The target is a CARDB domain-containing protein from Paenibacillus.

Target sequence: MSIFRLDAVEYGRIDARYIQSVDLTITNTGGEAFDVLIHGYYPHGVYYVGLVHAAAGATVTVPDITNQNLTFSLLLVTNINYTYSTQITVHAKNQGQLVAVFSNSDFYAIE

Starting nanobody, numbered sequentially along the chain: DVQLVESGGGLVQPGGSLRLSCAASGFTFSIPFMGWFRQAPGKEREFIGAINVSGGVPFYAVSEWGRFTISRDNSKNTLYLQMNSLRPEDTAVYYCAAELNNVVINIDDWDYWGQGTLVTVSS

Here is the predicted structure of the unmutated complex.
């Protein structure tokens, strides 16, 4: 199991006030397929749960995870014990406009 | 037609164990996911965990970690849920579900559902 967490807070480095929704893209650069359980958390609880299967070499996108400009976390939990083959791209949008792009370096990752 | 039939529910004492089965039939195509859900009286349906039917490792909702084990017998097209250390709050109808797509945008929106099997945990 590997875990990736991205945190957005009001007035933070990743500023939640400007993030209405996100498109989450996962690319599997390895030879082993894996699955990802995706959670969106507000401080008071989970607002989103999604599930992705990433075949070897596949790119999969989950569009329009709505964060409503509130403090949130994205938590991605995989069923593999390593992180090197999981490429993550987050397109942050506000009112339909792209406002930021986040990648693996913006996530805290644990093997 | 894809059909999912759960079995193995029943009455069990607190601290007991049950193994639920979900027999799947009617597949004419590969499906990525089969999973378990439950719905307690008066509560929303809750995701327990799932497995990719191509031979993946099972994965679980964080809240259910440690007591439940999902497995699959590929030769019988059967999904299992092993439940241990059962508590009264585990009383629910347990559902098997299957998903055709590699992306489940909303975890509660799966393509196929069984009719459910009742598990009652009571003294």
């Amino acid at each position: 199991m590997s875990i990736f967490r991205l945190d957005a807070v009001e007035y933070g480095r990743i500023d939640a006030r400007y993030i209405q929704s996100v498109d989450l893209t996962i690319t599997n650069t390895g030879g082993e397929a894996f699955d990802v359980l995706i959670h969106g958390y507000y401080p008071h609880g989970v607002y989103y749960v999604g599930l992705v299967h990433a075949a070897a070499g596949a790119t999969v996108t989950v569009p329009d995870i709505t964060n409503q400009n509130l403090t949130f976390s994205l938590l991605l939990v995989t069923n593999i014990n390593y992180t090197y083959s999981t490429q993550i791209t987050v397109h942050a949008k506000n009112q339909g406009q792209l406002v930021a792009v986040f990648s693996n370096s913006d996530f805290y990752a644990i093997e | 037609d894809v059909q999912l039939v759960e079995s193995g529910g029943g009455l069990v004492q607190p601290g007991g164990s049950l193994r639920l089965s979900c027999a799947a039939s009617g597949f004419t195509f590969s499906i990525p996911f089969m999973g378990w859900f439950r719905q307690a009286p008066g509560k929303e349906r809750e995701f327990i965990g799932a497995i990719n039917v191509s031979g993946g490792v099972p994965f679980y909702a964080v809240s259910e970690w440690g007591r439940f084990t999902i497995s699959r017998d590929n030769s019988k097209n059967t999904l299992y849920l092993q439940m241990n250390s059962l508590r009264p709050e585990d009383t629910a109808v347990y559902y098997c579900a299957a998903e055709l797509n590699n992306v489940v945008i909303n975890i509660d929106d799966w393509d196929y559902w069984g009719q459910g099997t009742l598990v009652t945990v009571s003294s």

All structures and effects described here are computed predictions, and none has been tested by experiment.

## Design 1: Asn52

Leucine in place of the binder's Asn52, in CDR2, is predicted to destabilize the complex strongly. Asparagine rests against target His53 and hydrogen-bonds to it. Leucine touches target His53 and Asp35 but cannot hydrogen-bond through its side chain, so it is probably a poor match for these polar neighbours. The starting nanobody remains the working design.

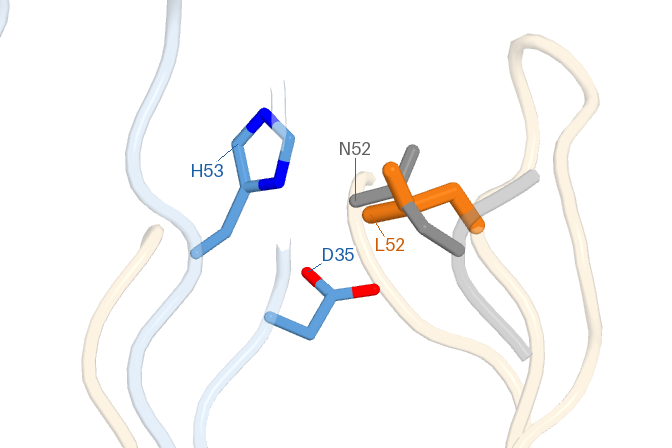
Leucine (orange) in place of Asn52 (gray), with target Asp35 and His53 (blue). Each close-up shows one of several predicted models, with close polar atoms joined by dashes; some don't hold up in repeat predictions, and the text doesn't count them.

## Design 2: Val57 and Val104

Threonine in place of Val57 in CDR2, together with serine in place of Val104 in CDR3, brings a large predicted destabilization. The valines lie against target Asn79 and Leu51, respectively, and hydrogen-bond to them through the backbone. The variant has no reliable modelled position on the target, and neither mutation can be blamed alone. Both are dropped.

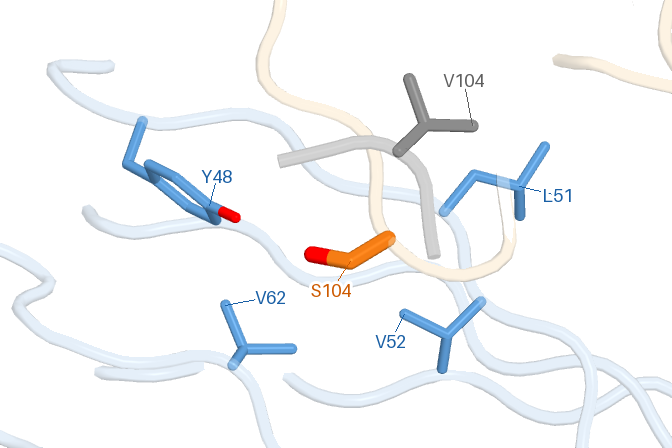
Serine in place of Val104, with target Tyr48, Leu51, Val52 and Val62.

## Design 3: Val104 and Ile107

With leucine in place of both Val104 and Ile107 in CDR3, the complex is predicted to be far less stable. The original residues pair backbone to backbone with Leu51 and Val49 on a target strand. Valine and isoleucine branch at the beta carbon, which favors an extended chain, and leucine may support that shape less well. The new arrangement is too uncertain to check this, and the working design stands.

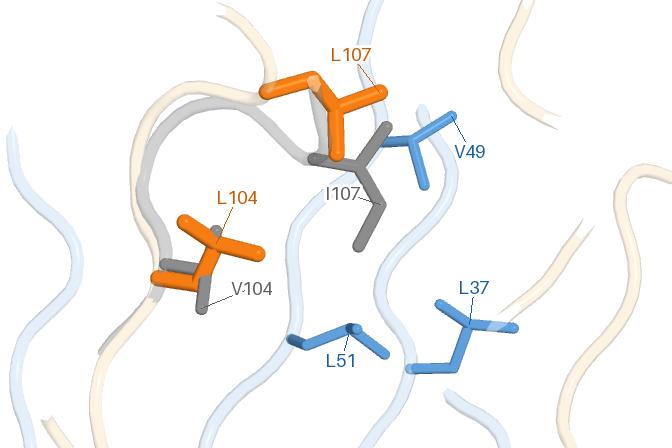
Leucines in place of Val104 and Ile107, with target Leu37, Val49 and Leu51.

## Design 4: Asn102 and Ile107

Tyrosine in place of Asn102 and glutamate in place of Ile107, both in CDR3, are predicted to destabilize the complex. Tyrosine preserves the backbone bond and packing with target His53. Glutamate loses the backbone bond to target Val49, which it now only grazes, and the contact with target Leu51. A charge on this hydrophobic patch is the likelier culprit, although the pair does not isolate it. Neither mutation is kept.

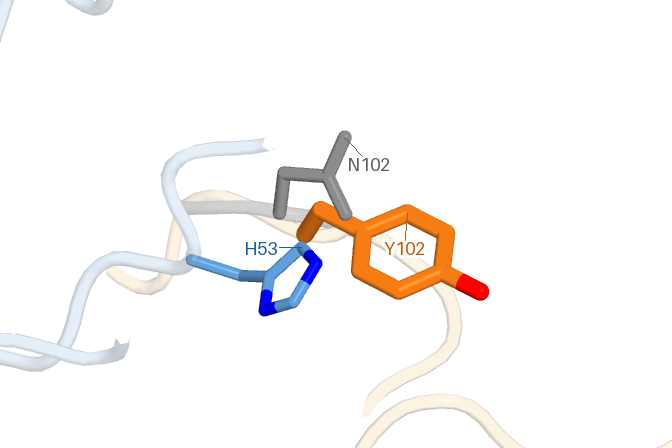
Tyrosine in place of Asn102, with target His53.

## Design 5: Val53

Tryptophan in place of Val53, in CDR2, is predicted to stabilize the complex greatly. Neither residue makes a consistent contact with the target, so the contacts do not explain the gain, though an effect on the loop's shape is possible. Trp53 enters the working design.

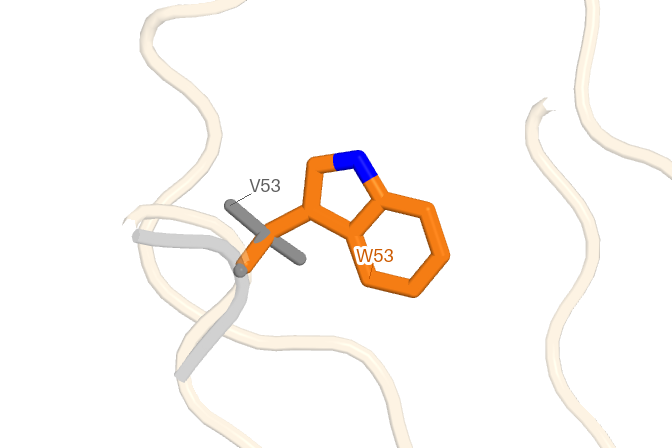
Tryptophan in place of Val53, with no target residue near enough to draw.

## Design 6: Asn52

Serine in place of Asn52, in CDR2, leads to a steep fall in predicted stability. Serine hydrogen-bonds to target Asp35 but gives up asparagine's contacts with target His53, and binder Phe47 leaves target Leu37. Taken with the leucine result, this suggests that the position needs both polarity and enough reach to meet His53. Asn52 stays.

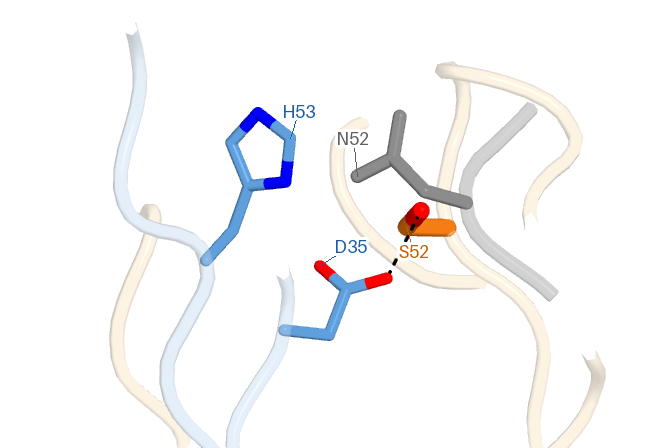
Serine in place of Asn52, with target Asp35 and His53.

## Design 7: Asn106

Glycine in place of Asn106, in CDR3, is predicted to destabilize the complex severely. Asparagine only brushes target Val49, too little contact to explain why the variant can no longer be placed reliably. Glycine allows the backbone much more freedom and may loosen the segment that pairs with the target strand. The mutation is discarded.

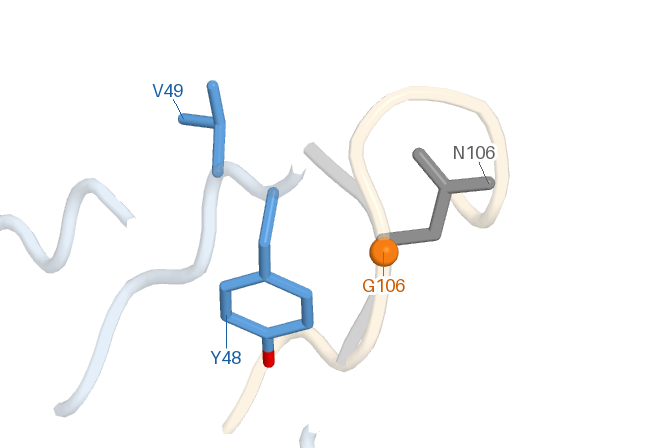
Glycine in place of Asn106, with target Tyr48 and Val49.

## Design 8: Asn102 and Val104

This design puts serine in place of Asn102 and asparagine in place of Val104, and the predicted destabilization is large. These CDR3 positions normally pack against target His53 and Leu51 and bond to their backbones. A polar amide beside Leu51 is a plausible cost, but with two mutations and no trustworthy modelled complex, the cause stays open. The working design is unchanged.

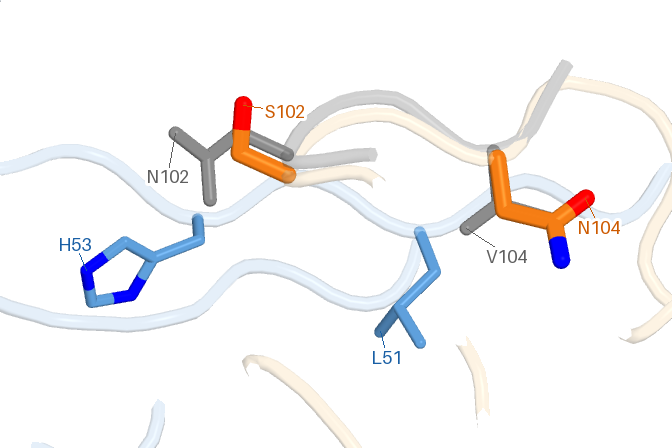
Serine in place of Asn102 and asparagine in place of Val104, with target Leu51 and His53.

## Design 9: Ile105

Leucine in place of Ile105, in CDR3, leaves predicted stability about the same. Both residues hydrogen-bond to target Tyr48 through their own backbone, which may explain the tolerance. Among the shifts elsewhere, binder Ser54 gains a hydrogen bond to target His53, while binder Phe59 and Trp110 lose contact with target Leu51. With no net gain, Ile105 is retained.

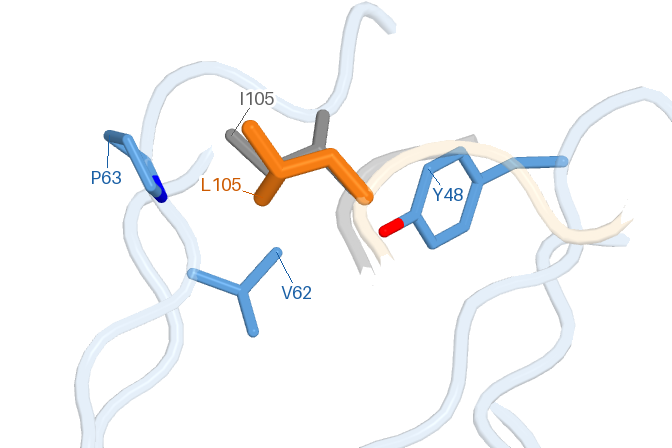
Leucine in place of Ile105, with target Tyr48, Val62 and Pro63.

## Design 10: Val104

Alanine in place of Val104, in CDR3, is predicted to destabilize the complex sharply. The backbone bond to target Leu51 survives, but the packing against it disappears, and a new hydrogen bond from binder Asn52 to target Asp35 does not compensate. This single mutation suggests that backbone pairing needs support from the side chain. Valine is kept.

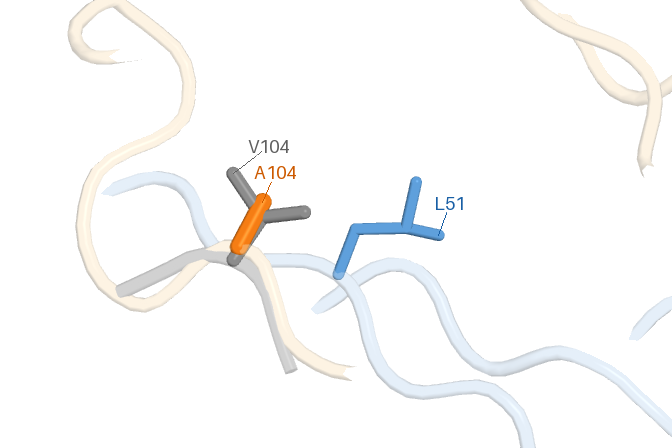
Alanine in place of Val104, with target Leu51.

## Design 11: Val104

With phenylalanine in place of Val104, the complex is predicted to be much less stable. Valine's close fit against target Leu51 gives way to an arrangement too uncertain to interpret. The ring may be too bulky where alanine is too small, which points to a need for a particular size and shape as well as hydrophobicity. The working design retains Val104.

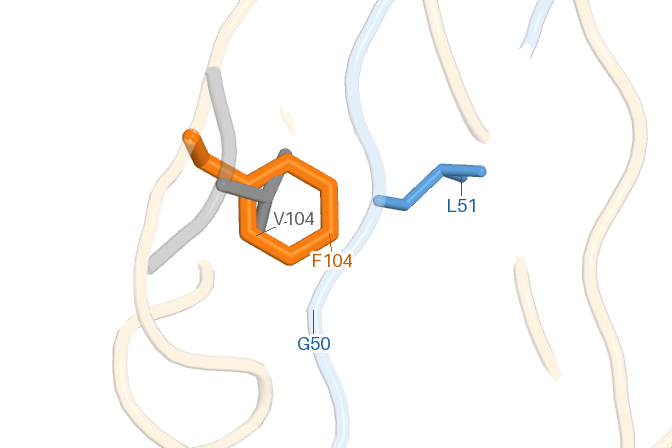
Phenylalanine in place of Val104, with target Gly50 and Leu51.

## Design 12: Phe33

Serine in place of Phe33, in CDR1, is predicted to destabilize the complex heavily. The phenylalanine ring spans target Asp35, Leu51 and His53, and without it the binder finds no dependable position. Serine is probably too small to fill that space. Phe33 remains in the working design.

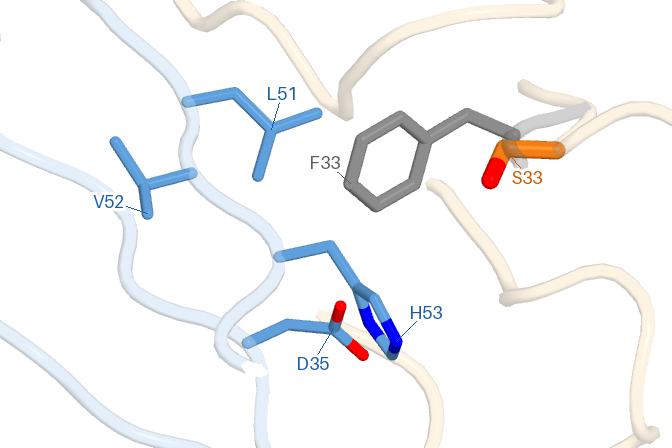
Serine in place of Phe33, laid onto the earlier design's pose, with target Asp35, Leu51, Val52 and His53.

## Design 13: Phe59

Glutamate in place of Phe59, in CDR2, is predicted to be roughly neutral for stability. It keeps the contacts with target Asp35 and Leu51, adds target Thr78 and Asn79, and hydrogen-bonds to the Asn79 backbone. These gains may be offset by the cost of bringing a negative charge close to Asp35. The mutation is not carried forward.

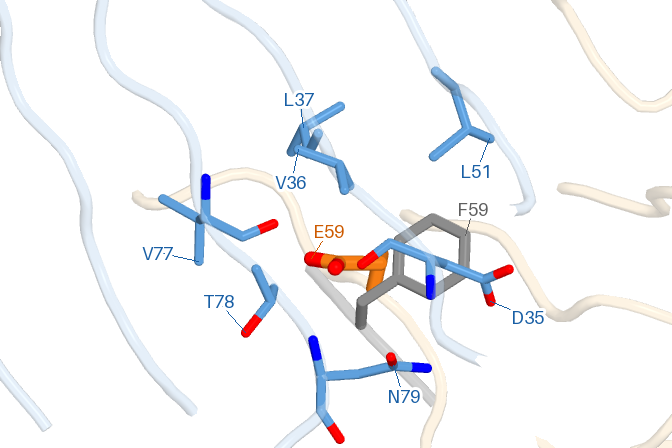
Glutamate in place of Phe59, with target residues including Asp35, Leu51, Thr78 and Asn79.

## Design 14: Ile107

On its own, leucine in place of Ile107 in CDR3 causes a large predicted destabilization. Leucine still lies against target Val49 and Leu51, but the backbone bond to Val49 is gone, as is the contact between binder Val62 and target His39. Because the two side chains are isomers, the likely difference is how their branching positions the backbone. Isoleucine stays.

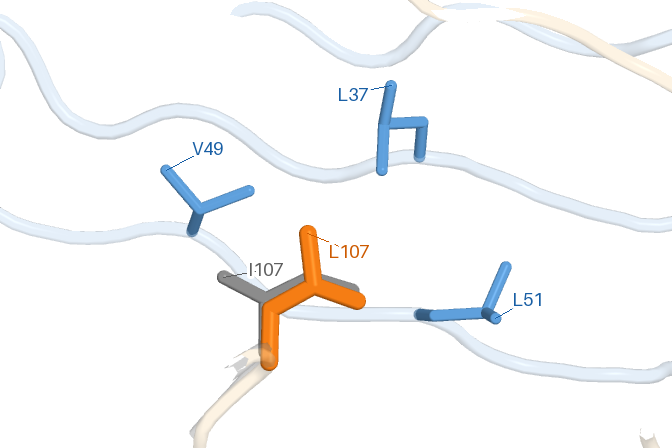
Leucine in place of Ile107, with target Leu37, Val49 and Leu51.

## Design 15: Asp108

Asparagine in place of Asp108, in CDR3, is predicted to stabilize the complex. Neither side chain touches the target consistently, so no direct contact accounts for this. The mutation removes a negative charge with little change in size, which might help the loop's conformation or longer-range electrostatics. Asn108 joins Trp53 in the working design.

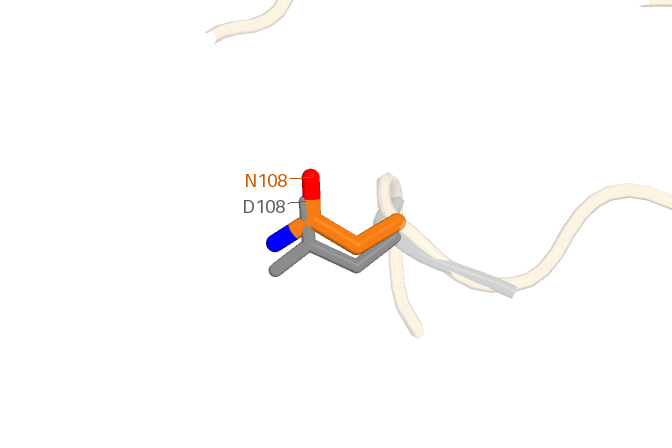
Asparagine in place of Asp108, with no target residue near enough to draw.

## Design 16: Ile105

Predicted stability is essentially unchanged by valine in place of Ile105, in CDR3. The backbone bond to target Tyr48 persists, as it does with leucine, although binder Phe59 loses a contact with target Leu37. The exact shape of this aliphatic side chain seems to matter little. The working design keeps isoleucine.

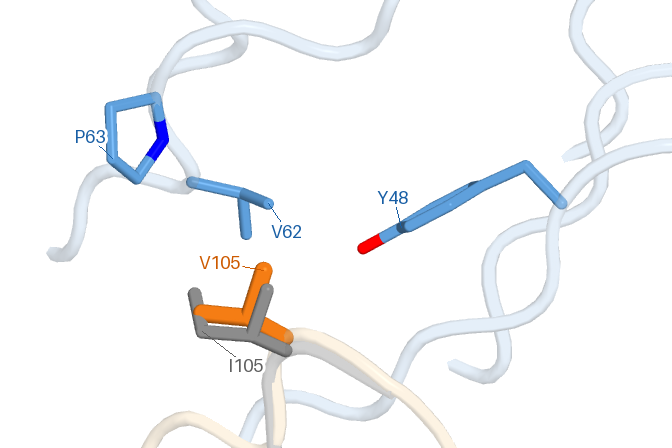
Valine in place of Ile105, with target Tyr48, Val62 and Pro63.

## Design 17: Val103

Serine in place of Val103, in CDR3, is predicted to destabilize the complex by a wide margin. Serine still touches target Val52, but binder Phe59 and Trp110 both leave target Leu51, with Phe59 meeting target Val77 and Thr78 instead. A small polar residue probably covers Val52 poorly and may let the surrounding interface shift. Val103 is retained.

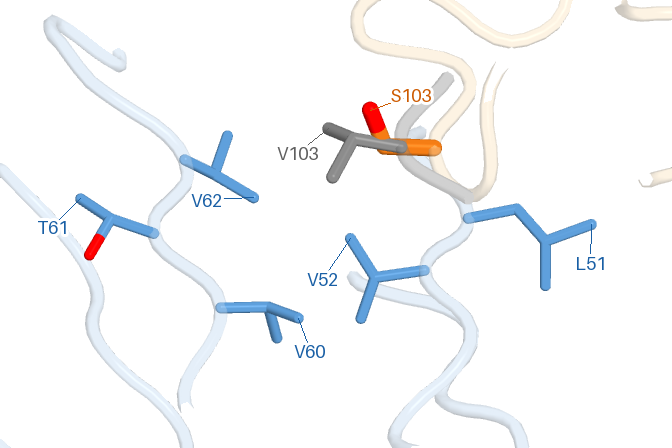
Serine in place of Val103, with target Leu51, Val52, Val60, Thr61 and Val62.

## Design 18: Phe33 and Phe59

Tyrosine in place of Phe33 in CDR1 and isoleucine in place of Phe59 in CDR2 are together predicted to stabilize the complex. Tyrosine keeps the ring's contacts with target Asp35, Leu51 and His53 and adds target Val52. It also hydrogen-bonds to Asp35 and to the backbone of Val52 and His53. Isoleucine keeps target Asp35 and Leu37, and trades Leu51 for target Val36, Thr78 and Asn79. Either the added hydroxyl or the new packing could supply the gain, and both mutations are kept.

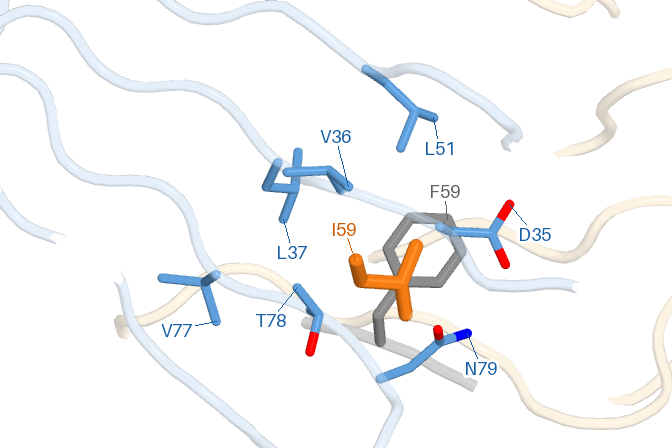
Isoleucine in place of Phe59, with target Asp35, Val36, Leu37, Leu51, Val77, Thr78 and Asn79.

## What the predictions favor

The best design overall carries Tyr33, Trp53, Ile59 and Asn108, and its complex is predicted to be far more stable than that of the starting nanobody.

Its sequence: DVQLVESGGGLVQPGGSLRLSCAASGFTFSIPYMGWFRQAPGKEREFIGAINWSGGVPIYAVSEWGRFTISRDNSKNTLYLQMNSLRPEDTAVYYCAAELNNVVININDWDYWGQGTLVTVSS

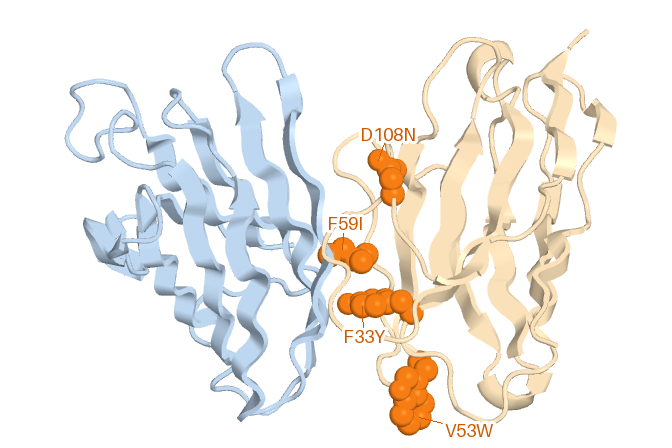
The whole final complex, with the target in pale blue, the binder in pale orange and the side chains that differ from the start as orange spheres.

The predictions favor a binder whose CDR3 runs along the target strand from Val49 to His53, paired through the backbones of binder Asn102, Val104 and Ile107. Beta-branched hydrophobic side chains suit this stretch: valine at 103 and 104, and isoleucine at 107. Position 105 accepts isoleucine, leucine or valine.

Around target Asp35 and His53, the preference is for asparagine at binder position 52 and an aromatic ring at 33, with Tyr33 and Ile59 the best pairing tried. Position 59 is otherwise fairly tolerant. Tryptophan at 53 and asparagine at 108 are also favored, despite lacking steady contact with the target.

The predictions argue against shrinking or enlarging Val104, serine at 33 or 103, leucine or serine at 52, and glycine at 106. They also warn against anything at 107, even leucine, that loses the backbone bond to target Val49.